Designing a minibinder for a CheY-like chemotaxis protein from Catenuloplanes

Target sequence: MATIVIADDDPDAADLVAYAFEGAGHSVRTVLDGASALRLITQLQPDIAVLDQNMPRMTGSEVASAVRAHSPVLTTRILMITGRSERTMTAPVDRFLSKPVTPRQLTLVVADMLQDPAPGGTAADSPRKEHDDDVR

Starting binder sequence: MDIVEEFREIFKGLPVDVEEMVEVIKELDDEDREKLAFVLNFIREKKPPPEKKLRLLEFLIREFPPLREKLEELREQ

Predicted starting complex, target first:
């Protein structure tokens, strides 16, 4: 069981994502913008923050950067959910998922993140660039 | 319970063209039916007020293009 903060400016999306994580046995809080997300992450110090990239005022990337600026105190692991971006995004997050995401994908990725050692990750997990595949 | 019957029960008495939606639901593939079932399970468990049931239906239509496209196709008949 983990404490999860979900940040998504669509309240119905947030409720469904929360429902998926609650079904997996997690304690969930939701916020509807990036500024609220940063404040809640700072106050609650959740195990996981699930951030939508496209939020008003502060994007998911900006929230992630701000959380890392408060390190080492905040050890929250960050899952970023992005739209259909083809370009490589670099952000100080532990995992990326591209929309559309399913409840099963979300719960599996978070379960995997929780099994990793020490929060704060070894590196931001960016999507593989299209030309940087290992030719084998 | 059949997903069509569950949909009818949840939206019974609400301002939703239930028969139109049932026609679309019958044409969904297994993956899209699973997504719908997840939302219906949320509604059955959380028992949200009627207005939120309607918003969740609108969210489902918006977020799952095959559902939206089938609904638009039906309405153009």
């Amino acid at each position: 069981m983990a404490t999860i903060v979900i940040a998504d400016d669509d309240p119905d999306a947030a409720d469904l994502v929360a429902y998926a994580f609650e079904g997996a046995g997690h304690s969930v809080r939701t916020v509807l913008d990036g500024a609220s997300a940063l404040r809640l992450i700072t106050q609650l110090q959740p195990d996981i923050a699930v951030l939508d990239q496209n939020m008003p005022r502060m994007t998911g990337s900006e929230v992630a950067s701000a959380v890392r600026a408060h390190s080492p105190v905040l050890t929250t692991r960050i899952l970023m959910i992005t739209g259909r971006s083809e370009r490589t995004m670099t952000a100080p997050v532990d995992r990326f998922l591209s929309k559309p995401v399913t409840p099963r994908q979300l719960t599996l990725v978070v379960a995997d993140m929780l099994q990793d050692p020490a929060p704060g990750g070894t590196a931001a997990d960016s999507p593989r660039k299209e030309h940087d595949d290992d030719v084998r | 319970m059949d997903i069509v019957e569950e949909f009818r029960e949840i939206f019974k008495g609400l301002p939703v063209d239930v028969e139109e939606m049932v026609e679309v639901i019958k044409e969904l593939d297994d993956e899209d039916r699973e997504k719908l079932a997840f939302v219906l399970n949320f509604i059955r468990e959380k028992k949200p007020p009627p207005e939120k049931k309607l918003r969740l239906l609108e969210f489902l239509i918006r977020e799952f293009p095959p559902l939206r496209e089938k609904l638009e196709e039906l309405r153009e008949q």

All structures here are computed models, and the binding outcomes are predictions drawn from them, not measurements.

Round 1. Is complex formation favoured or disfavoured by mutating the binder's phenylalanine 42 to leucine, lysine 52 to glutamine, arginine 55 to tyrosine and leucine 56 to alanine? Phe42 rests on the target's Asp15, Leu16 and Tyr19, and Leu56 on its Asp12 and Leu16. Lys52 forms salt bridges with target Asp12 and Asp15, and Arg55 with Asp12. Prediction: Strongly disfavoured. The variant cannot be placed reliably on the target. Losing positive charge and nonpolar bulk together is a plausible cause. The starting design remains the running best.

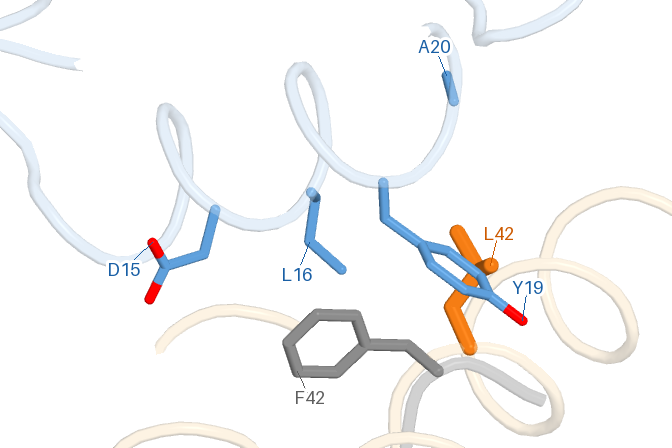
Phenylalanine 42 to leucine, overlaid on the earlier pose, with the old side chain gray, the new one orange and target Asp15, Leu16, Tyr19 and Ala20 blue. The close-ups each come from a single predicted structure, whose polar contacts are dashed; the discussion ignores those that don't recur across predictions.

Round 2. Does mutating the binder's glutamate 45 to tyrosine and arginine 55 to tyrosine leave binding unchanged? Glu45 lies against target Tyr19 and hydrogen-bonds to it, while Arg55 pairs with target Asp12. Prediction: No, binding goes down sharply. No dependable arrangement of the complex emerges, and both mutations are dropped. Bulky rings may suit these polar contacts poorly, though either mutation could be responsible.

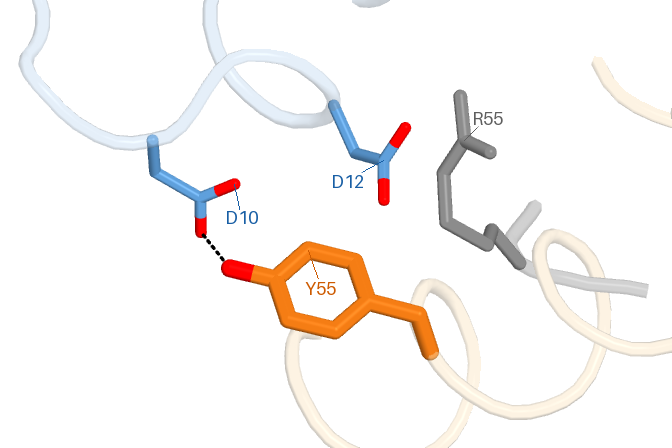
Arginine 55 to tyrosine, beside target Asp10 and Asp12.

Round 3. Do the mutations leucine 36 to valine and leucine 74 to valine make this a weaker binder? Leu36, in the binder's third helix, and Leu74, in its fifth, have no steady contact with the target. Prediction: Not weaker; stronger, in fact. Neither valine makes steady contact either, so the contacts do not explain the gain. Both mutations enter the running best.

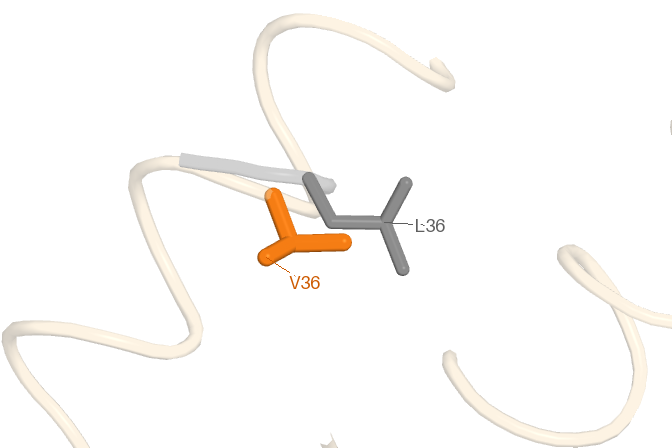
Leucine 36 to valine, with no target residue near enough to draw.

Round 4. Is the interaction likely to be reinforced by mutating the binder's lysine 52 to glutamate and arginine 55 to glutamine? From the fourth helix, both form salt bridges with target Asp12, and Lys52 also reaches target Asp15. Prediction: No, likely undermined severely. The model finds no convincing placement, and the pair is discarded. Removing both positive charges and setting a negative one opposite the aspartates probably turns attraction into repulsion.

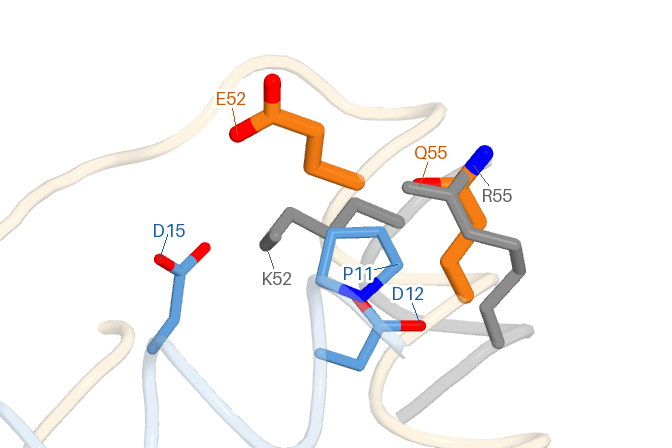
Lysine 52 to glutamate and arginine 55 to glutamine, with target Pro11, Asp12 and Asp15.

Round 5. Is complex formation favoured or disfavoured by mutating the binder's phenylalanine 38 to glutamine, lysine 46 to arginine, arginine 62 to threonine and proline 65 to methionine? Phe38 nestles among target Leu16, Tyr19, Ala20 and Pro103. Lys46 touches target Tyr19, Arg62 pairs with target Asp10, and Pro65 meets target Pro100. Prediction: Heavily disfavoured. The binder's position becomes uncertain, perhaps because a largely nonpolar pocket loses its ring while Asp10 loses its partner. None of the mutations is kept.

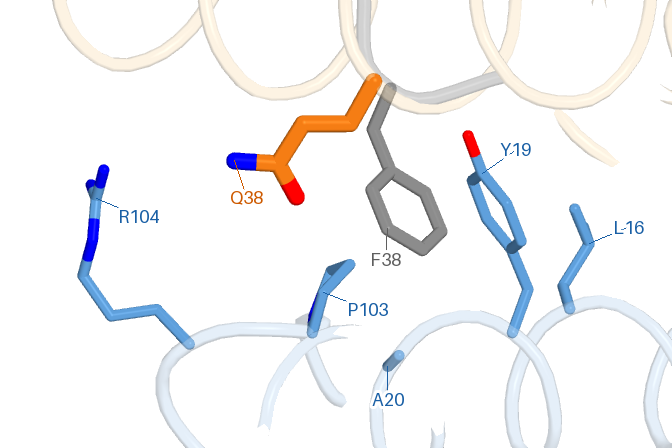
Phenylalanine 38 to glutamine, overlaid on the earlier pose, among target Leu16, Tyr19, Ala20 and Pro103.

Round 6. Does mutating the binder's phenylalanine 38 to tyrosine and phenylalanine 42 to valine leave binding unchanged? Both rings project from the third helix onto target Leu16 and Tyr19, with Phe38 also covering the target's Ala20 and Pro103, and Phe42 its Asp15. Prediction: No, binding falls steeply. Tyr38 now lies against target Pro103 and Arg104, Val42 against target Tyr19 and Ala20, and binder Phe59 picks up target Asp12. Neither mutated residue reaches Leu16, suggesting that the binder shifts into a poorer fit. The running best stands.

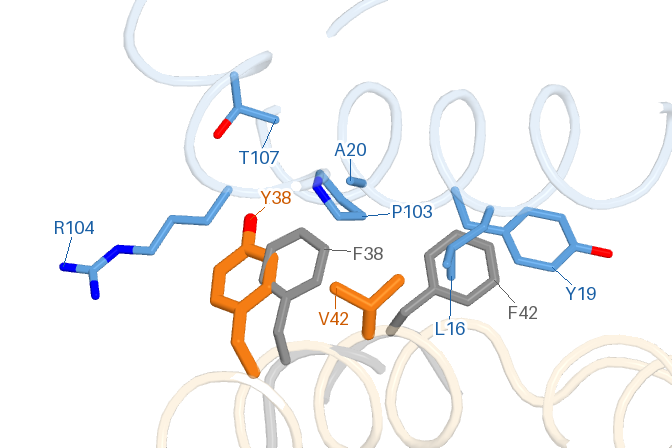
Phenylalanine 38 to tyrosine and phenylalanine 42 to valine, with the old binder overlaid on the new pose, near target Leu16, Tyr19, Ala20, Pro103 and Arg104.

Round 7. Might phenylalanine 42 to methionine, on its own, make this a weaker binder? The binder's Phe42 covers target Asp15, Leu16 and Tyr19. Prediction: Yes, a much weaker binder. Met42 touches the same residues, so the contacts alone do not explain the loss. A flat, rigid ring probably fills this surface better than a flexible chain does. Phe42 stays.

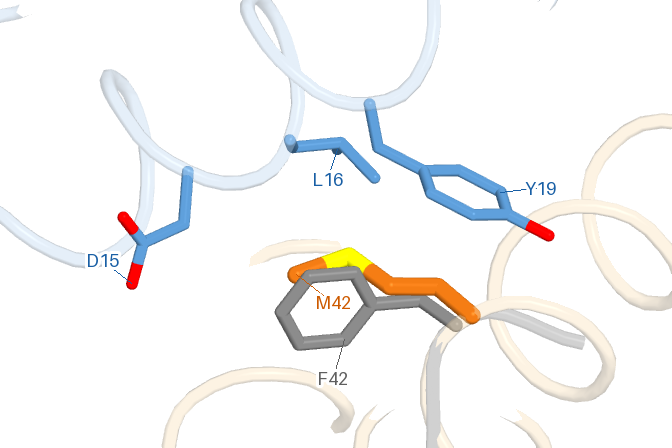
Phenylalanine 42 to methionine, against target Asp15, Leu16 and Tyr19.

Round 8. Is the interaction likely to be reinforced by mutating the binder's phenylalanine 38 to histidine? Phe38 occupies the pocket formed by target Leu16, Tyr19, Ala20 and Pro103. Prediction: No, likely left about as it is. His38 keeps those neighbours and adds a hydrogen bond to the Leu16 backbone. Binder Glu31 and Lys35 now touch target Thr102, and binder Asn41 gains a backbone hydrogen bond with target Tyr19, but binder Glu34 loses its salt bridge to target Arg104. Gains and losses may cancel, and the running best keeps Phe38.

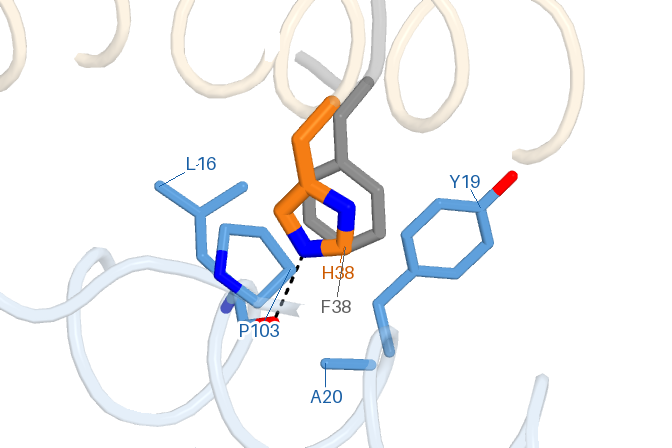
Phenylalanine 38 to histidine, among target Leu16, Tyr19, Ala20 and Pro103.

Round 9. Is complex formation favoured or disfavoured by mutating the binder's glutamate 31 to arginine, phenylalanine 38 to tyrosine, lysine 52 to asparagine and leucine 56 to phenylalanine? Glu31 has no steady target contact, and Phe38 sits in its pocket. Lys52 bridges target Asp12 and Asp15, while Leu56 touches target Asp12 and Leu16. Prediction: Strongly disfavoured. No trustworthy complex results, and the set is dropped. Larger side chains may crowd Leu16 just as the aspartates lose a positive partner.

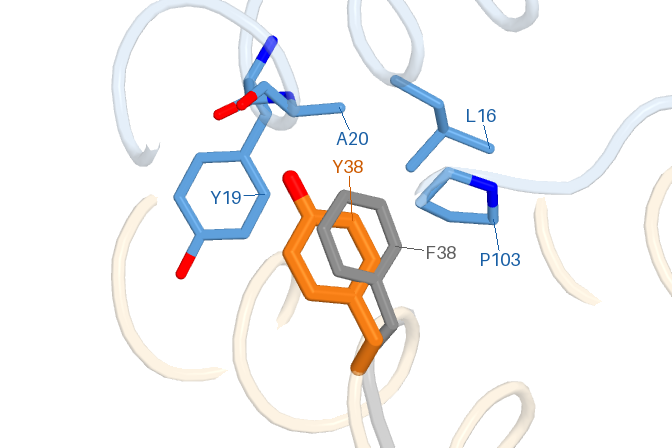
Phenylalanine 38 to tyrosine, overlaid on the earlier pose, with target Leu16, Tyr19, Ala20 and Pro103.

Round 10. Does mutating the binder's glutamate 6 to alanine, aspartate 32 to serine, phenylalanine 38 to histidine and glutamate 69 to arginine leave binding unchanged? Only Phe38 steadily touches the target, at Leu16, Tyr19, Ala20 and Pro103. Prediction: No, binding goes up. His38 retains these contacts and hydrogen-bonds to the Leu16 backbone, while the other new residues make no steady contact. Binder Glu31 meets target Thr102, and binder Glu34 touches target Pro103 and hydrogen-bonds to the backbone of target Arg104. Since histidine alone changes little in round 8, the credit goes to the combination, which may help by making the binder less negative opposite an acidic surface. All four mutations join the running best.

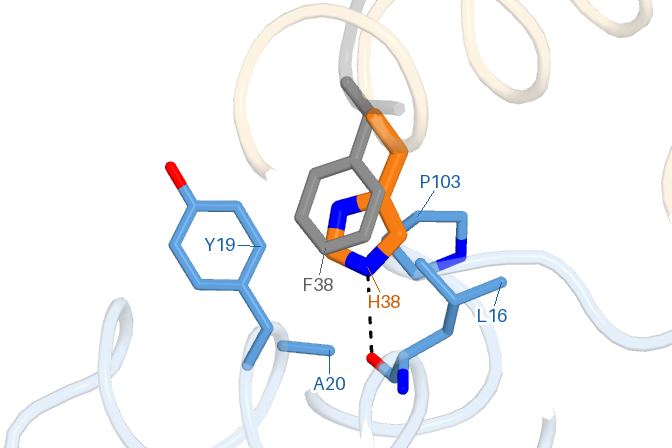
Phenylalanine 38 to histidine, beside target Leu16, Tyr19, Ala20 and Pro103.

Round 11. Would lysine 46 to glutamine and phenylalanine 59 to tyrosine make this a weaker binder? Binder Lys46 lies along target Tyr19 and pairs with target Glu22, while binder Phe59 covers target Ala13 and Leu16. Prediction: Yes, a weaker binder. Tyr59 keeps the same neighbours, but Gln46 has no lasting target contact. That loss is a likely cause, although the added hydroxyl could also carry a cost. Neither mutation is retained.

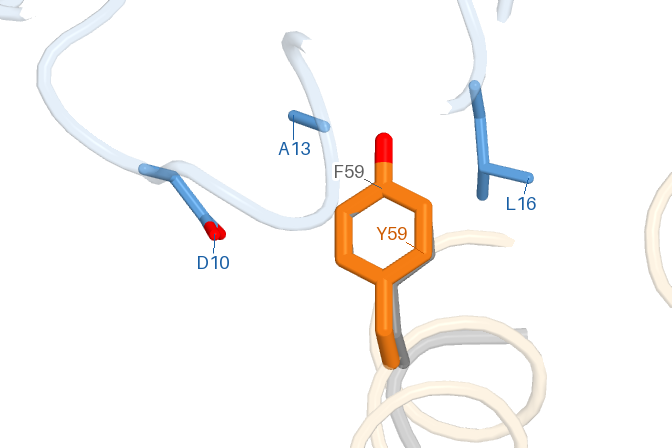
Phenylalanine 59 to tyrosine, near target Asp10, Ala13 and Leu16.

Round 12. Is the interaction likely to be reinforced by mutating the binder's valine 39 to leucine, phenylalanine 42 to valine, lysine 52 to leucine and leucine 56 to valine? Val39, Phe42 and Leu56 all press on target Leu16, and Lys52 pairs with target Asp12 and Asp15. Prediction: No, likely undermined by a wide margin. The model cannot settle on a placement, and the running best is unchanged. Reshaping the cluster around Leu16 while removing a charge probably spoils the fit, even though every replacement is hydrophobic.

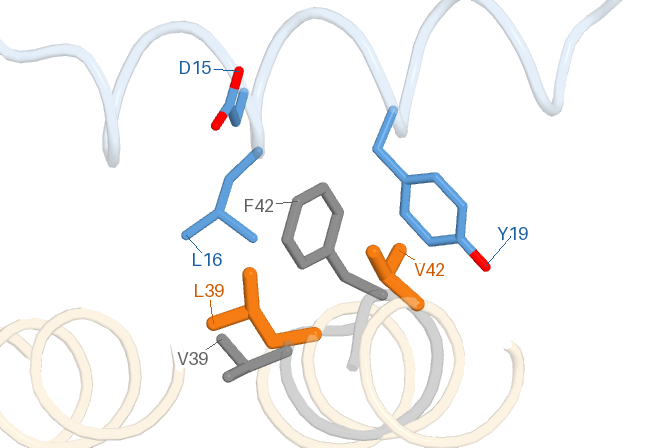
Phenylalanine 42 to valine and valine 39 to leucine, overlaid on the earlier pose, with target Asp15, Leu16 and Tyr19.

Round 13. Is complex formation favoured or disfavoured by mutating the binder's lysine 35 to valine? Lys35, in the third helix, hydrogen-bonds to the backbone of target Val101. Prediction: Favoured. Val35 rests against Thr102 in a target loop, and binder Pro65 regains target Pro100. Binder Glu31 and Glu34 give up the contacts gained in round 10. A compact nonpolar side chain may sit against this loop more easily than a long, charged one. Val35 becomes part of the running best.

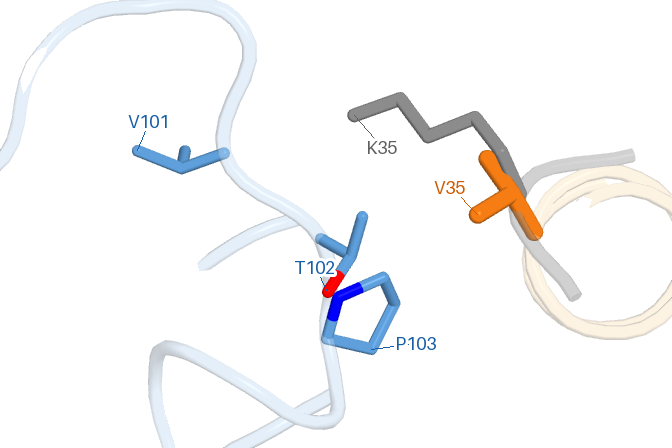
Lysine 35 to valine, beside target Val101, Thr102 and Pro103.

Round 14. Do asparagine 41 to isoleucine and arginine 62 to glutamine make this a weaker binder? Binder Asn41 touches target Tyr19 and shares a backbone hydrogen bond with it, while binder Arg62 pairs with target Asp10. Prediction: Yes, weaker. Ile41 still touches Tyr19 but without the hydrogen bond, and Gln62 makes no steady contact. The lost polar interactions seem to outweigh a new contact between binder Phe64 and target Pro100. Both mutations are dropped.

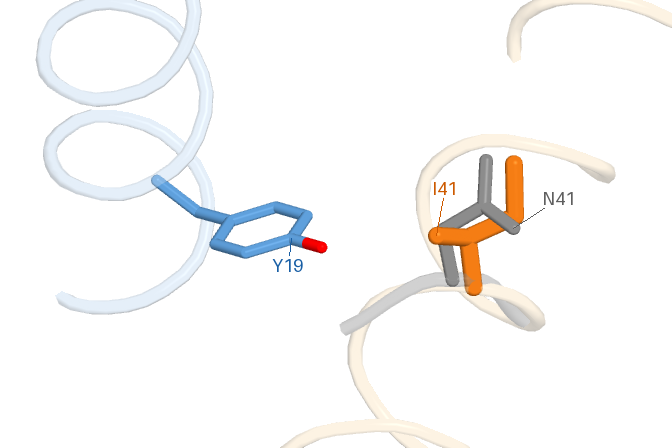
Asparagine 41 to isoleucine, next to target Tyr19.

Round 15. Is the interaction likely to be reinforced by mutating the binder's arginine 55 to lysine? Arg55 lies against target Asp12 and forms a salt bridge with it. Prediction: No, likely left much as it is. Lys55 only grazes Asp12, so this salt bridge appears dispensable, at least while the position stays positive. The running best keeps Arg55.

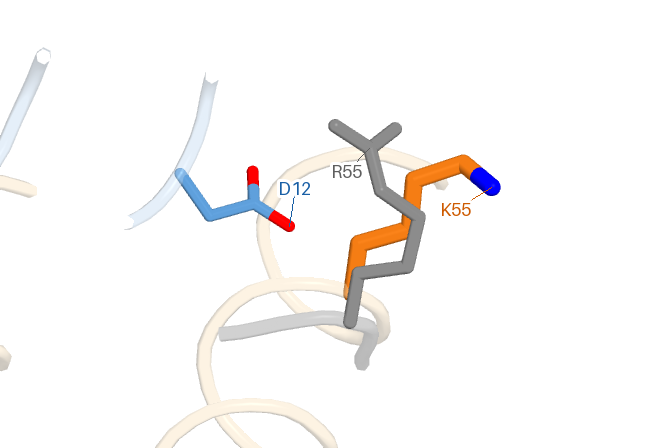
Arginine 55 to lysine, next to target Asp12.

Round 16. Does mutating the binder's arginine 62 to glutamine and glutamate 63 to leucine leave binding unchanged? Arg62 pairs with target Asp10, whereas Glu63 just brushes target Lys99 and Pro100. Prediction: No, binding goes down. Gln62 loses the salt bridge, Leu63 scarcely reaches Pro100, and binder Pro65 loses its contact with that proline. Round 14 shares both the glutamine and the predicted decline, which points to Arg62 without isolating it. The pair is set aside.

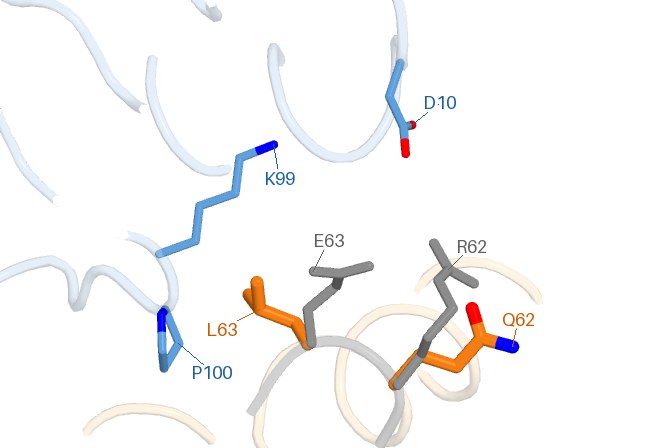
Glutamate 63 to leucine and arginine 62 to glutamine, with target Asp10, Lys99 and Pro100.

Round 17. Is complex formation favoured or disfavoured by mutating the binder's glutamate 34 to phenylalanine, asparagine 41 to glycine, lysine 46 to leucine and leucine 56 to isoleucine? Glu34 pairs with target Arg104, and Lys46 with target Glu22. Asn41 and Lys46 touch target Tyr19, and Leu56 meets target Asp12 and Leu16. Prediction: Greatly disfavoured. The variant has no reliable docked position and is discarded. Nonpolar replacements cannot form those salt bridges, and glycine may also loosen the third helix.

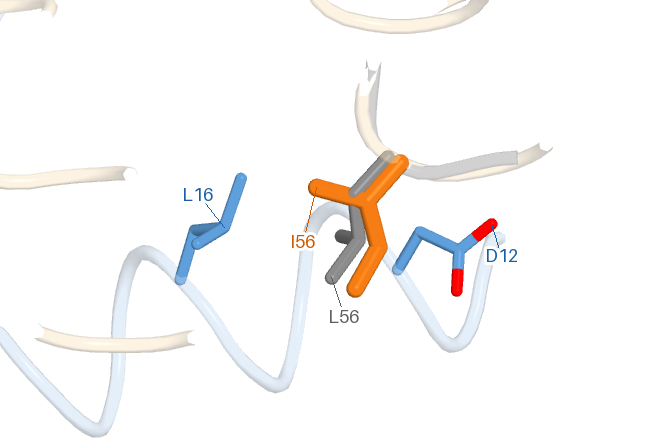
Leucine 56 to isoleucine, overlaid on the earlier pose, with target Asp12 and Leu16.

Round 18. Does mutating the binder's glutamate 34 to lysine, lysine 52 to glutamate, leucine 56 to tyrosine and phenylalanine 64 to tyrosine leave binding unchanged? Glu34 pairs with target Arg104, and Lys52 with target Asp12 and Asp15. Leu56 touches target Asp12 and Leu16, while Phe64, in a loop, skims target Pro100 and Thr102. Prediction: No, binding drops sharply. Lys34 and Glu52 make no steady contact, probably because each now faces like charges. Tyr56 keeps Asp12 but trades Leu16 for a hydrogen bond to Asp15, and Tyr64 rests on Pro100. Binder Lys46 also loses target Tyr19 and Glu22. Nothing is carried forward.

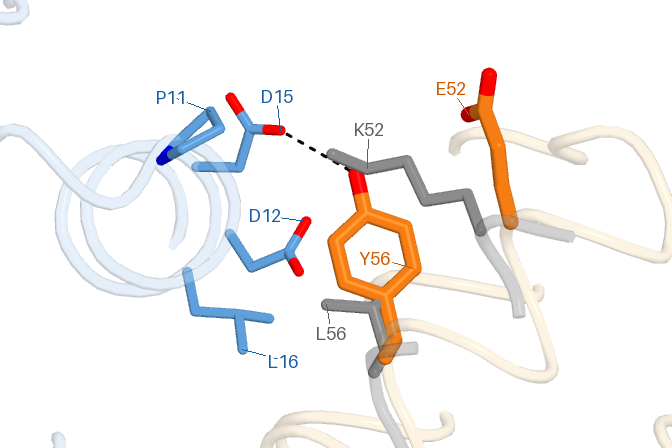
Leucine 56 to tyrosine and lysine 52 to glutamate, with target Pro11, Asp12, Asp15 and Leu16.

The best design overall comes from round 13 and is predicted to bind far better than the starting design. It carries Val36 and Val74 from round 3, Ala6, Ser32, His38 and Arg69 from round 10, and Val35. Its interface is modelled with confidence.

Final binder sequence: MDIVEAFREIFKGLPVDVEEMVEVIKELDDESREVVAHVLNFIREKKPPPEKKLRLLEFLIREFPPLRRKLEEVREQ

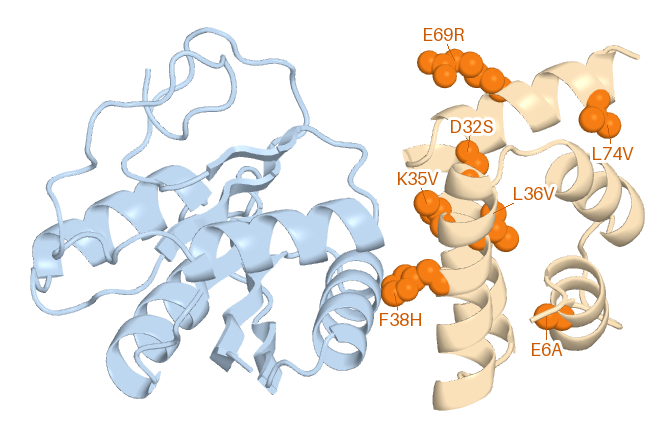
The whole final complex, with the target pale blue, the binder pale orange and the side chains that differ from the start as orange spheres.

The predictions favour a binder whose third and fourth helices fit closely around target Leu16, using the nonpolar side chains of Val39, Phe42, Leu56 and Phe59. The evidence is clearest for the ring of Phe42, where even methionine is costly. Binder position 38 accepts phenylalanine or histidine, and position 35 does better with a compact valine against target Thr102 than with lysine.

Around this core, the predictions favour complementary polar groups. Binder Lys52, Arg55 and Arg62 face the acidic patch of target Asp10, Asp12 and Asp15, with lysine also tolerated at position 55. Binder Lys46 pairs with target Glu22, binder Glu34 with target Arg104, and binder Asn41 and Glu45 hydrogen-bond with target Tyr19. Judging mostly from combined mutations, the changes to avoid are neutralising or reversing those charges, stripping the polar contacts around target Tyr19, and altering the size or shape of the side chains that enclose target Leu16.